# Nanobody recognition of a bacterial nucleotidyltransferase domain

A binder that covers carboxylates, exposed backbone and hydrocarbon side chains at once faces a chemical problem: displacing water pays at nonpolar surfaces but is costly wherever a polar group is left without a partner. The site studied here, on a nucleotidyltransferase domain-containing protein from Gammaproteobacteria, presented that mixture to a 117-residue nanobody. All structures and outcomes below were computed rather than measured, and experiments might show otherwise.

Target sequence: MDEPDWGLRTNEVKRIRGVLSAHPEVSQAIVYGSRAMGTHRPGSDIDLTLRGPVQWADLQRIETELDSLDMPYKIDLSIESQIENPELLSHIKRHGQTFYEQSADAS

Starting nanobody: EVQLVESGGGLVQPGGSLTLSCAASGFTISNNRLAWYRQAPGKKRELVAFIRPWGLIQYMDSVKGRFTISRDNAKNSVYLQMNSLRAEDTAVYYCAARPEGSNSYSWGQGTLVTVSS

Predicted complex (target, then binder):
């Protein structure tokens, strides 16, 4: 039995990270919201905010690629540097967890 | 039956303003990611702005500061206030909603915005 991170199976995490890894502009993806707090329901969206030199066109392209994974829930993307809501920034600071980090080192 | 109906498009001069409206029926927008997309002739449809139930709002760079997305849960509607319009904003604008826990969007049929002298 898998131990889900954020209510996700290990294979689901790997597939999402696989998409993100094809985009060198994404240095990190931070999960927040209900899945970061452990208050999610089955089928809740996965809230990810992207760090790095991510342009708007990249956000749309990545979203399309993640949608093609045909997951039973939506992966909602945003660009962290565009977040201006102080309550949301505080939430991400308190509850955000690193979902993906692009490694500069070989494993 | 789930429907999204856009309205408010039209012909406007550069520098002008328009408010686009999108009325939802057959579902409640309160727990949806709501977005506006646009498609200019000969170009790919592009994401203009989105709003999440938590109030997270983001915009494409070229419209930030000029466009405002908002929603009114009581009227089951989402809006796009478009100010300082430019010729490059000419497109068919589409409203889209994605219910929480769904991997597909519901789309409206679009409303045409033409910005011309």
């Amino acid at each position: 039995m898998d131990e889900p991170d954020w209510g996700l199976r290990t294979n689901e995490v790997k597939r999402i990270r696989g998409v993100l890894s094809a985009h060198p502009e994404v240095s990190q993806a931070i999960v927040y919201g209900s899945r970061a707090m452990g208050t999610h329901r089955p089928g809740s969206d996965i809230d990810l905010t992207l760090r790095g030199p991510v342009q708007w066109a990249d956000l749309q392209r990545i979203e399309t690629e993640l949608d093609s994974l045909d997951m039973p829930y939506k992966i909602d993307l945003s660009i962290e540097s565009q977040i201006e809501n102080p309550e949301l920034l505080s939430h991400i600071k308190r509850h955000g967890q690193t979902f993906y980090e692009q490694s500069a080192d070989a494993s | 039956e789930v429907q999204l109906v856009e309205s408010g498009g039209g012909l406007v001069q550069p520098g002008g303003s328009l408010t686009l409206s999108c009325a939802a029926s057959g579902f409640t927008i309160s727990n949806n990611r709501l977005a506006w997309y646009r498609q200019a002739p000969g170009k790919k449809r592009e994401l203009v702005a989105f709003i999440r139930p938590w109030g997270l709002i983001q915009y494409m760079d070229s419209v930030k500061g000029r466009f405002t997305i908002s929603r009114d849960n009581a009227k089951n509607s989402v809006y796009l206030q478009m100010n300082s319009l430019r010729a490059e904003d000419t497109a068919v604008y589409y409203c889209a909603a994605r219910p929480e826990g769904s991997n597909s969007y519901s789309w409206g049929q679009g409303t045409l915005v033409t910005v011309s002298s």

Residues are numbered sequentially along each chain, without an antibody numbering scheme. The target offered a strand running from Lys74 to Ile79, an acidic cluster of Asp45, Asp47 and Asp76, and helices bearing Trp56, Leu88 and His91. The nanobody met these with its three complementarity-determining regions (CDRs) and part of its framework. Each variant was made from the running best and compared with it, and changes were carried forward only where stated.

## Gln58Thr

In CDR2, Gln58 lay against target Trp56, Ser78, Ile79 and Gln82 and hydrogen-bonded to the Ile79 backbone. With threonine in its place, predicted binding was greatly weakened relative to the starting design. No reliable binding geometry emerged. A short, branched side chain probably could not reach the backbone as glutamine had.

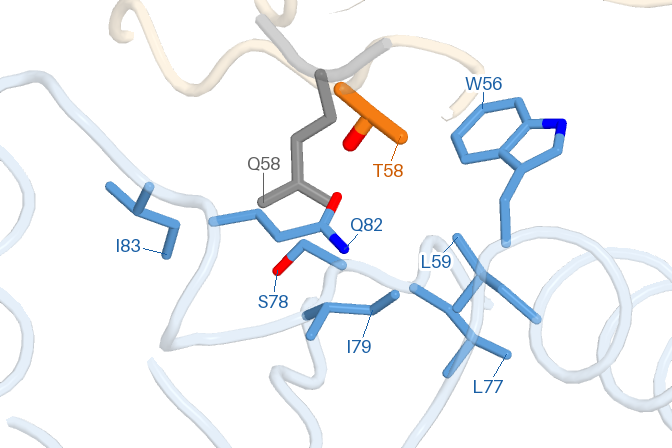
Gln58Thr, with the old side chain in gray, the new one in orange and target residues, including Trp56, Ser78, Ile79 and Gln82, in blue. Only one of the repeated predictions is pictured each time, with dashes for its possible hydrogen bonds; the text goes by what most predictions agree on, which may be fewer bonds.

## Arg52Leu/Asn103Thr

Arg52 of CDR2 formed salt bridges with target Asp45, Asp47 and Asp76, while Asn103 of CDR3 hydrogen-bonded to the backbone of target Met71. In our computational screen, Arg52Leu/Asn103Thr was predicted to strengthen binding, and it became the running best.

Leu52 rested on target Asp76, and Thr103 grazed target Asp70. Binder Phe50 gained contact with target Leu59 and binder Arg98 a backbone hydrogen bond to target Lys74, while binder Gly101 lost its bond to target Asp45. Arginine's salt bridges may not have repaid the cost of accommodating it, but neither change could be credited alone.

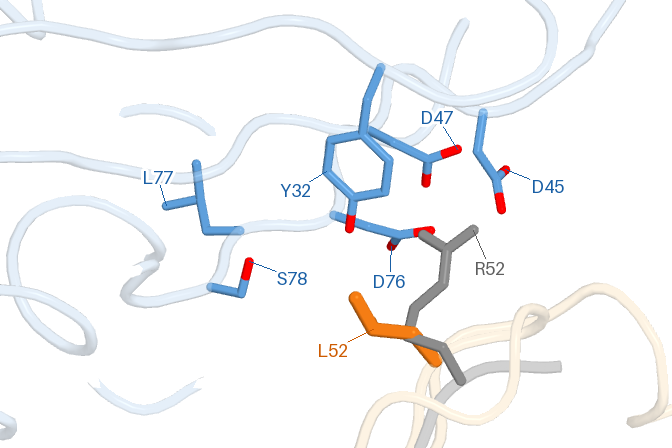
Arg52Leu beside target Asp45, Asp47 and Asp76.

## Pro53Arg/Arg98Leu

Binder Pro53 only brushed target Asp45 and Asp76; Arg98 in CDR3 paired with target Asp67 and made backbone-mediated hydrogen bonds with Met71 and Lys74. There was reason to expect that Pro53Arg/Arg98Leu made binding weaker. Arg53 bridged to target Asp45 and Asp47, and Leu98 kept the bond to target Lys74. The new ion pairs apparently did not offset the loss of proline's rigidity, of Arg98's polar contacts, or of both.

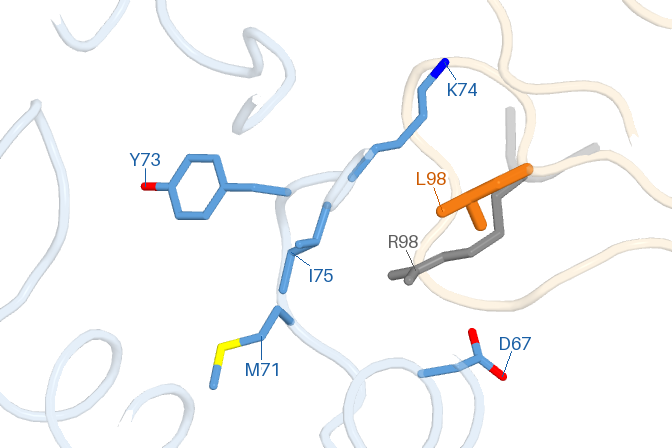
Arg98Leu beside target Asp67, Met71 and Lys74.

## Leu52Phe

Binder Leu52, which rested on target Asp76, was changed to phenylalanine. The prediction was for weaker binding than in the running best. The ring met the same aspartate, so the contacts did not explain the loss; a broad, rigid group may have fitted less comfortably against the strand.

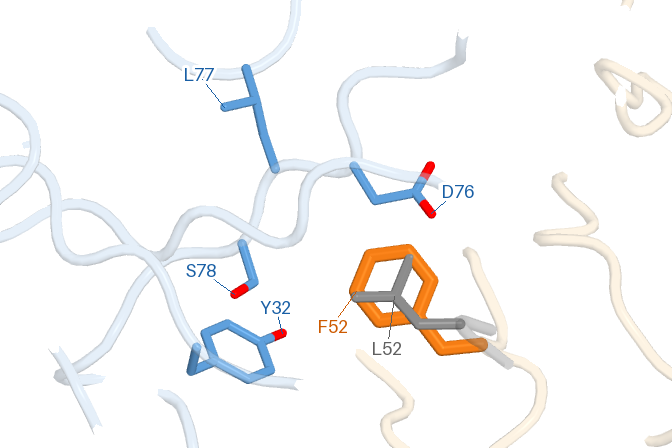
Leu52Phe with target Tyr32, Asp76, Leu77 and Ser78.

## Leu56Asn

Leu56 of CDR2 made nonpolar contact with target Ile83 and Leu88. Leu56Asn was predicted to strengthen binding greatly, and it was carried forward.

Asn56 stayed against target Leu88 and hydrogen-bonded to target Tyr32 and Ser78. Nearby, binder Trp54 gained packing with target Tyr32, and binder Gln58 with target Gln82. Although leucine's contacts had made this spot look hydrophobic, it also held hydroxyl groups, which an amide of similar size could probably satisfy while filling much the same space.

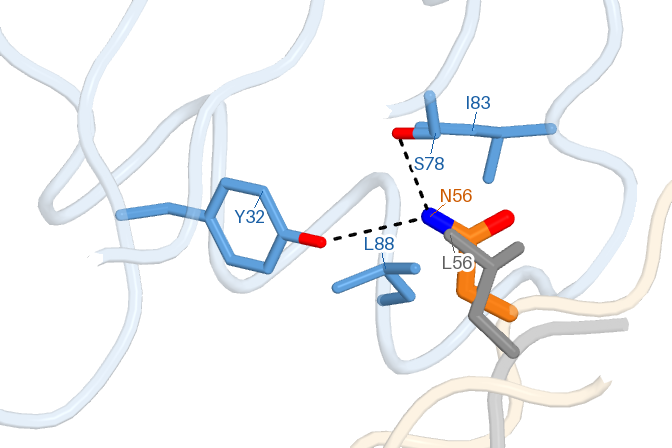
Leu56Asn among target Tyr32, Ser78, Ile83 and Leu88.

## Asn56Ser

Binder Asn56, now bonded to target Tyr32 and Ser78, was changed to serine. There was reason to expect weaker binding as a result. Ser56 lost those bonds and only skimmed target Ser78, Ile83 and Leu88, although binder Trp54 gained a hydrogen bond to target Asp47. Polarity without sufficient reach seemed inadequate here.

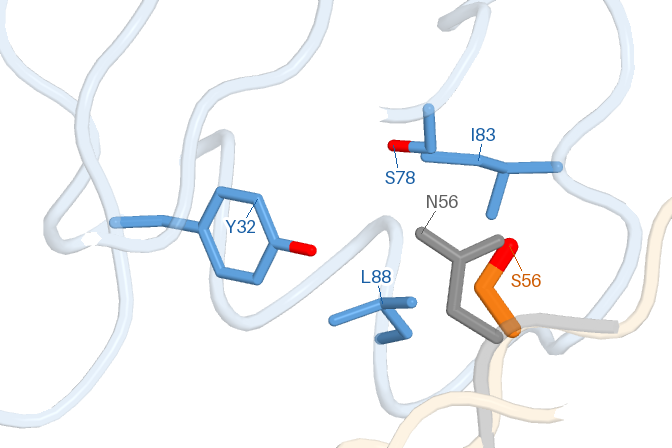
Asn56Ser among target Tyr32, Ser78, Ile83 and Leu88.

## Tyr105Asp

Tyr105 of CDR3 hydrogen-bonded to target Glu63 and leaned on Asp67. With Tyr105Asp, predicted binding was essentially unchanged relative to the running best. The aspartate made no lasting contact with the target, suggesting that the tyrosine's interactions had been worth little more than contact with water.

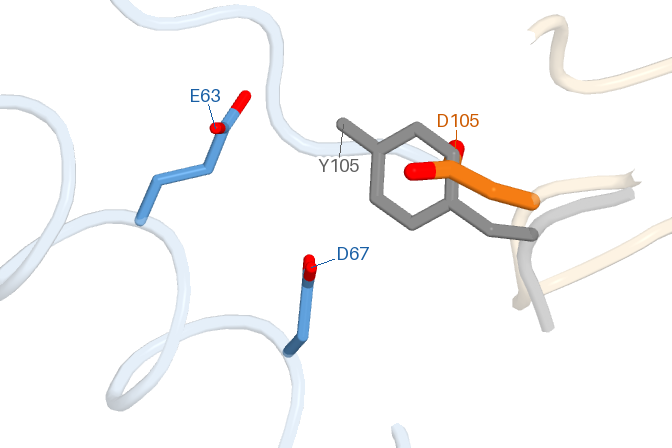
Tyr105Asp opposite target Glu63 and Asp67.

## Phe50Ser

Phe50 of CDR2 sat against target Trp56, Leu59 and Ser78. In the screen, Phe50Ser was predicted to weaken binding severely. Serine had no persistent partner, and the backbone hydrogen bonds linking framework Arg45 and Leu47 to the target's Trp56 and Gln60 region disappeared. New polar contacts elsewhere did not compensate. The ring probably both buried nonpolar surface and held the adjoining framework against the helix.

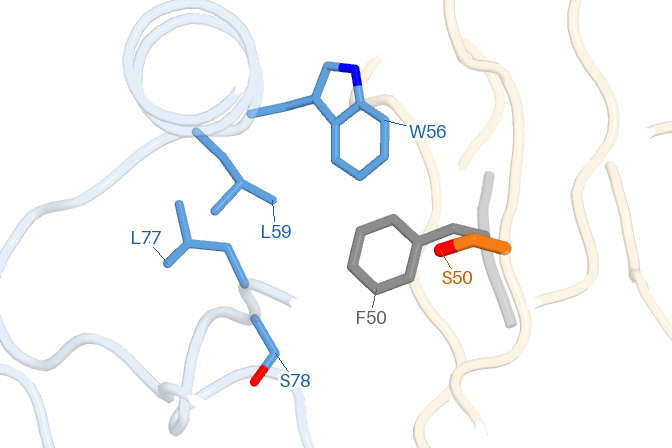
Phe50Ser facing target Trp56, Leu59 and Ser78.

## Asn56Lys

Lysine replaced binder Asn56, the partner of target Tyr32, Ser78 and Leu88. There was reason to expect that this made binding far weaker. The nanobody could no longer be placed on the target with confidence. A long, charged side chain was presumably hard to house in a partly nonpolar space suited to a compact amide.

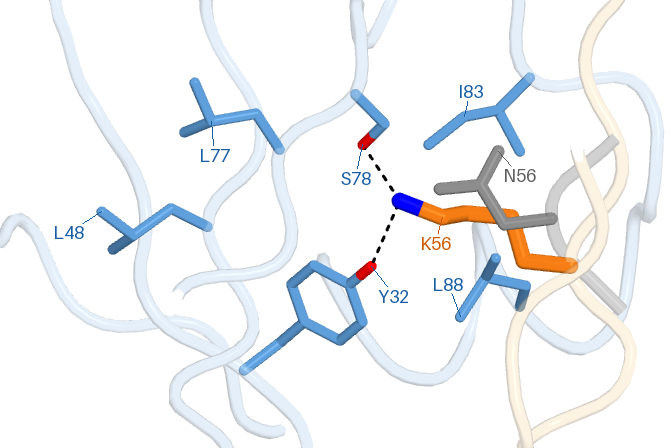
Asn56Lys with target Tyr32, Leu48, Ser78, Ile83 and Leu88.

## Trp54Phe/Tyr105Glu

Trp54 of CDR2 spread across target Tyr32, Gly33, Met37, Leu88 and His91, while binder Tyr105 met target Glu63 and Asp67. For Trp54Phe/Tyr105Glu, modelled binding stayed about level with the running best. Phe54 retained target Gly33 and Leu88, and Glu105 found no steady partner. A smaller aromatic ring appeared sufficient, unless the two changes had offsetting effects.

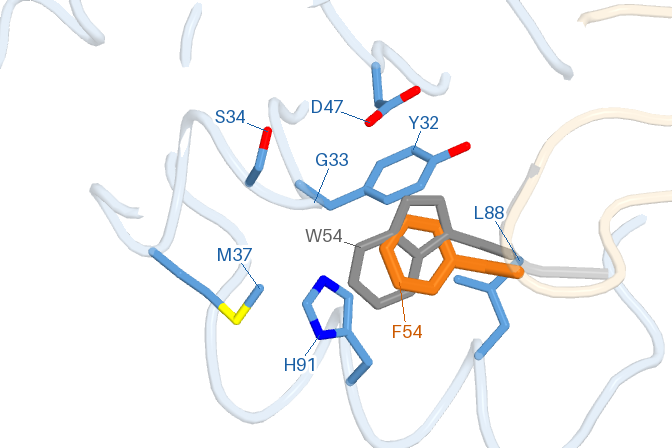
Trp54Phe beside target Tyr32, Gly33, Met37, Leu88 and His91.

## Leu52Ile/Gly55Leu

In CDR2, Leu52 rested on target Asp76 and Gly55 lay just within reach of target Asn85. Leu52Ile/Gly55Leu was predicted to leave binding about the same. Both new residues kept those contacts. Binder Trp54 gained a backbone hydrogen bond to target Asn85 but left Tyr32, Gly33 and Met37, again suggesting that its full spread of packing was dispensable.

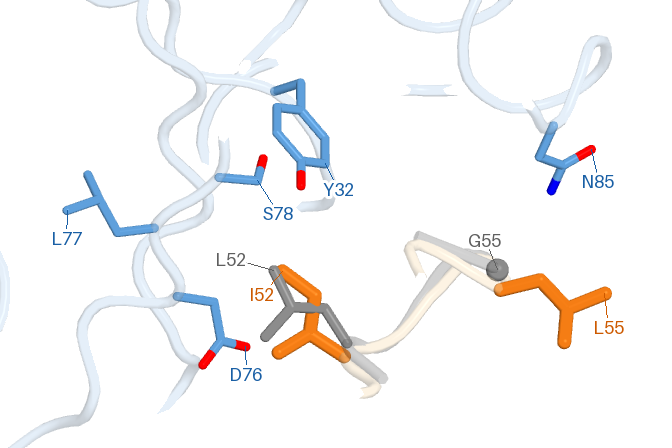
Leu52Ile/Gly55Leu with target Tyr32, Asp76 and Asn85.

## Arg33Ser

Arg33 of CDR1 formed a salt bridge with target Glu63. There was reason to expect that Arg33Ser made binding neither stronger nor weaker. Ser33 hydrogen-bonded to target Lys74 and Asp76 and lay against the lysine, so one set of polar interactions may simply have replaced another of similar worth.

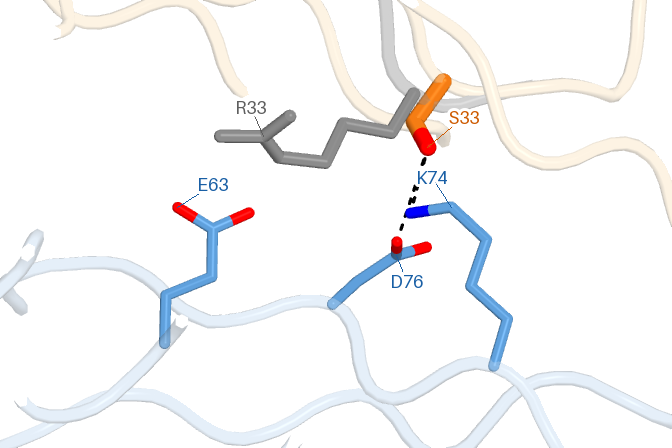
Arg33Ser near target Glu63, Lys74 and Asp76.

## Thr103Tyr

Binder Thr103, in glancing contact with target Asp70, was changed to tyrosine. Computed binding was little changed from the running best. The ring settled on target Pro72. Aromatic rings often pair well with proline, but any gain on this loop was apparently too small to matter.

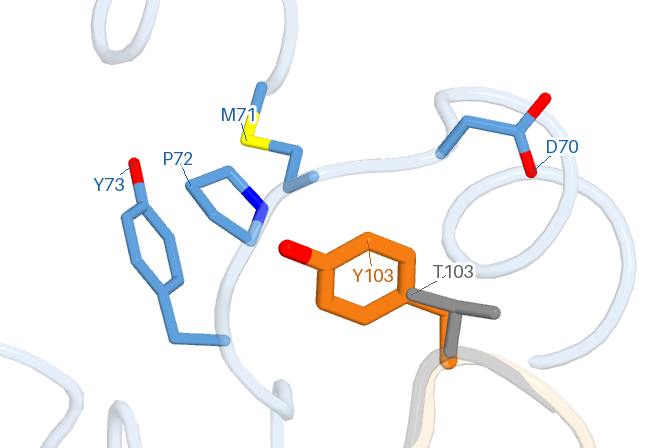
Thr103Tyr alongside target Asp70, Met71, Pro72 and Tyr73.

## Tyr105Phe

Tyr105Phe removed the hydroxyl from the binder residue that hydrogen-bonded to target Glu63 and leaned on Asp67. Our screen predicted no appreciable change in binding. Phenylalanine made only marginal contact with either acid, in keeping with a position that contributed little whether aromatic or acidic.

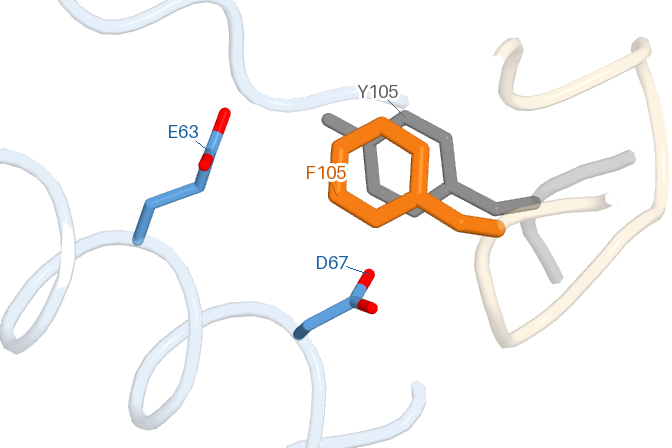
Tyr105Phe opposite target Glu63 and Asp67.

## Glu100Gln

Glu100 of CDR3 lightly touched target Gly43 and Lys74. With Glu100Gln, binding was expected to be neither stronger nor weaker. Gln100 still brushed the lysine, while a salt bridge between framework Lys64 and target Glu84 was lost. Removing a negative charge might have helped at an acidic site, but this residue was perhaps too loosely engaged.

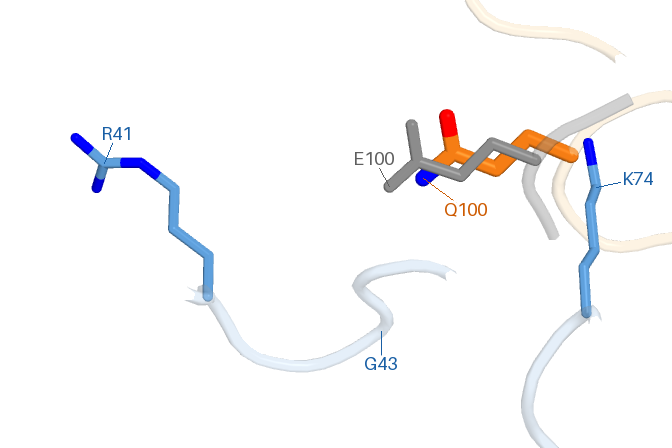
Glu100Gln near target Arg41, Gly43 and Lys74.

## Leu52Lys

Binder Leu52, lying on target Asp76 without pairing with its charge, was changed to lysine. Predicted binding improved, and this variant became the running best.

Lys52 preserved the packing, formed a salt bridge with target Asp76 and hydrogen-bonded to the backbone of target Leu77. The nanobody also shifted: its Arg33 exchanged target Glu63 for Asp45, its Trp54 reached target Glu87, and its Tyr59 made a backbone hydrogen bond to target Gln82. Binder Leu47 and Phe50 gave up packing with target Gln60 and Leu59, respectively. Lysine plausibly combined aliphatic contact like leucine's with a charged tip less bulky than arginine's.

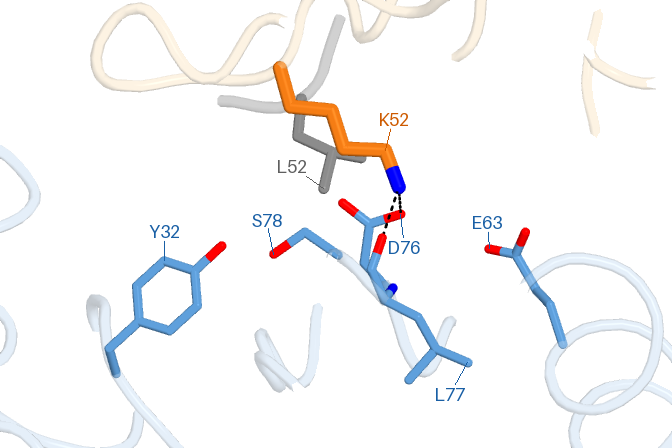
Leu52Lys with target Glu63, Asp76, Leu77 and Ser78.

## Gln58His

Binder Gln58 still bonded to the backbone of target Ile79, amid Trp56, Ser78 and Gln82. Gln58His was predicted to weaken binding greatly, and it yielded no dependable model of the complex. Histidine can donate a hydrogen bond, as threonine can, but neither seemed to reproduce the reach and orientation of glutamine's flexible amide.

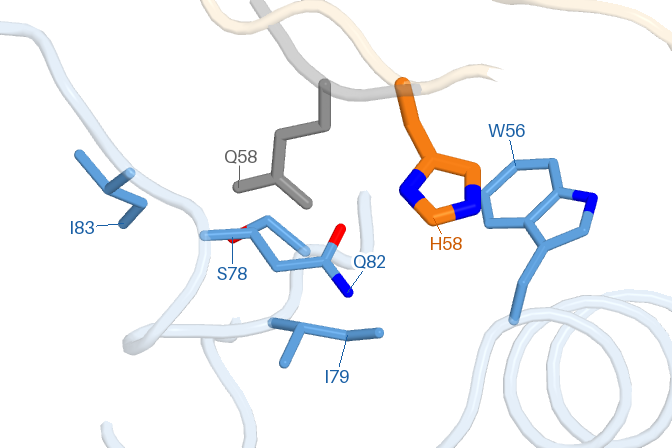
Gln58His among target Trp56, Ser78, Ile79 and Gln82.

## Asn56Ser/Tyr59Arg

In CDR2, Asn56 hydrogen-bonded to target Ser78 and touched Leu88, while Tyr59 made a backbone hydrogen bond to target Gln82. There was reason to expect that Asn56Ser/Tyr59Arg made binding far weaker.

Arg59 kept the backbone bond, but Ser56 scarcely reached target Leu88. The nanobody moved, its Lys52 losing the bond to target Leu77, its Trp54 leaving target Glu87 and its Arg33 returning to target Glu63. Serine probably contributed, having been unfavorable alone, but the share due to Tyr59Arg remained unknown.

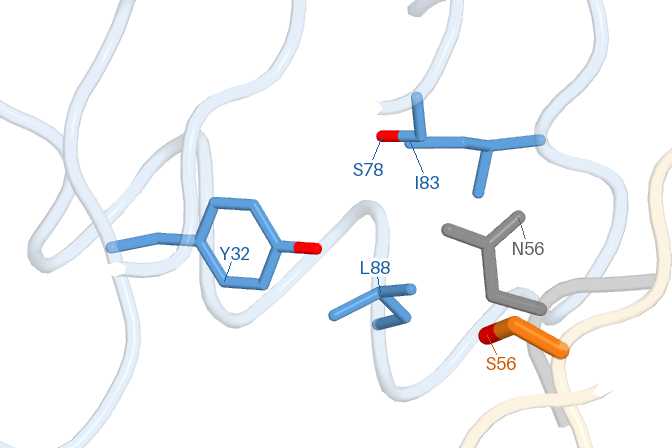
Asn56Ser beside target Tyr32, Ser78, Ile83 and Leu88.

## Arg52Lys/Leu56Asn/Asn103Thr

The best design overall differed from the start by Arg52Lys/Leu56Asn/Asn103Thr. It was predicted to bind far better than the starting nanobody, and its interface was modelled with confidence.

Final nanobody: EVQLVESGGGLVQPGGSLTLSCAASGFTISNNRLAWYRQAPGKKRELVAFIKPWGNIQYMDSVKGRFTISRDNAKNSVYLQMNSLRAEDTAVYYCAARPEGSTSYSWGQGTLVTVSS

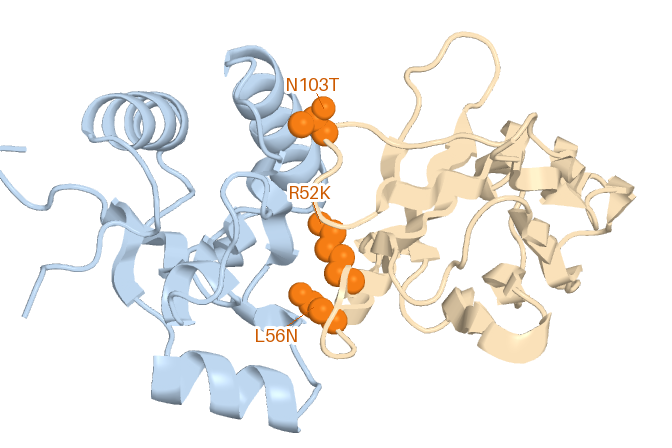
The whole final complex, with the target in pale blue, the binder in pale orange and the side chains that differ from the start as orange spheres.

## What the target wants from a binder

The predictions favored a close fit between CDR2 and the target surface around the Asp76 to Ile79 strand. They called for an aromatic ring at binder position 50 against target Trp56, and glutamine at 58 to reach the backbone of target Ile79. At binder position 56 they preferred asparagine, able to bond to target Ser78 while touching Leu88. At 52 they preferred a slender cation, lysine, for target Asp76 and the Leu77 backbone, though aliphatic residues were tolerated.

Framework Arg45, Leu47 and Met60 supported the modelled interface but were never varied. Keeping binder Pro53 and Arg98 was favored, on the evidence of a joint change only. Binder positions 33, 55, 100, 103 and 105 appeared more permissive, and 54 accepted a smaller ring in a paired change.

The predictions argued against serine at 50, a bulky ring at 52, a short or a long, charged residue at 56, and either substitute tried for Gln58. Added salt bridges did not by themselves ensure better predicted binding; the favored polar groups were those whose length and shape suited a particular partner.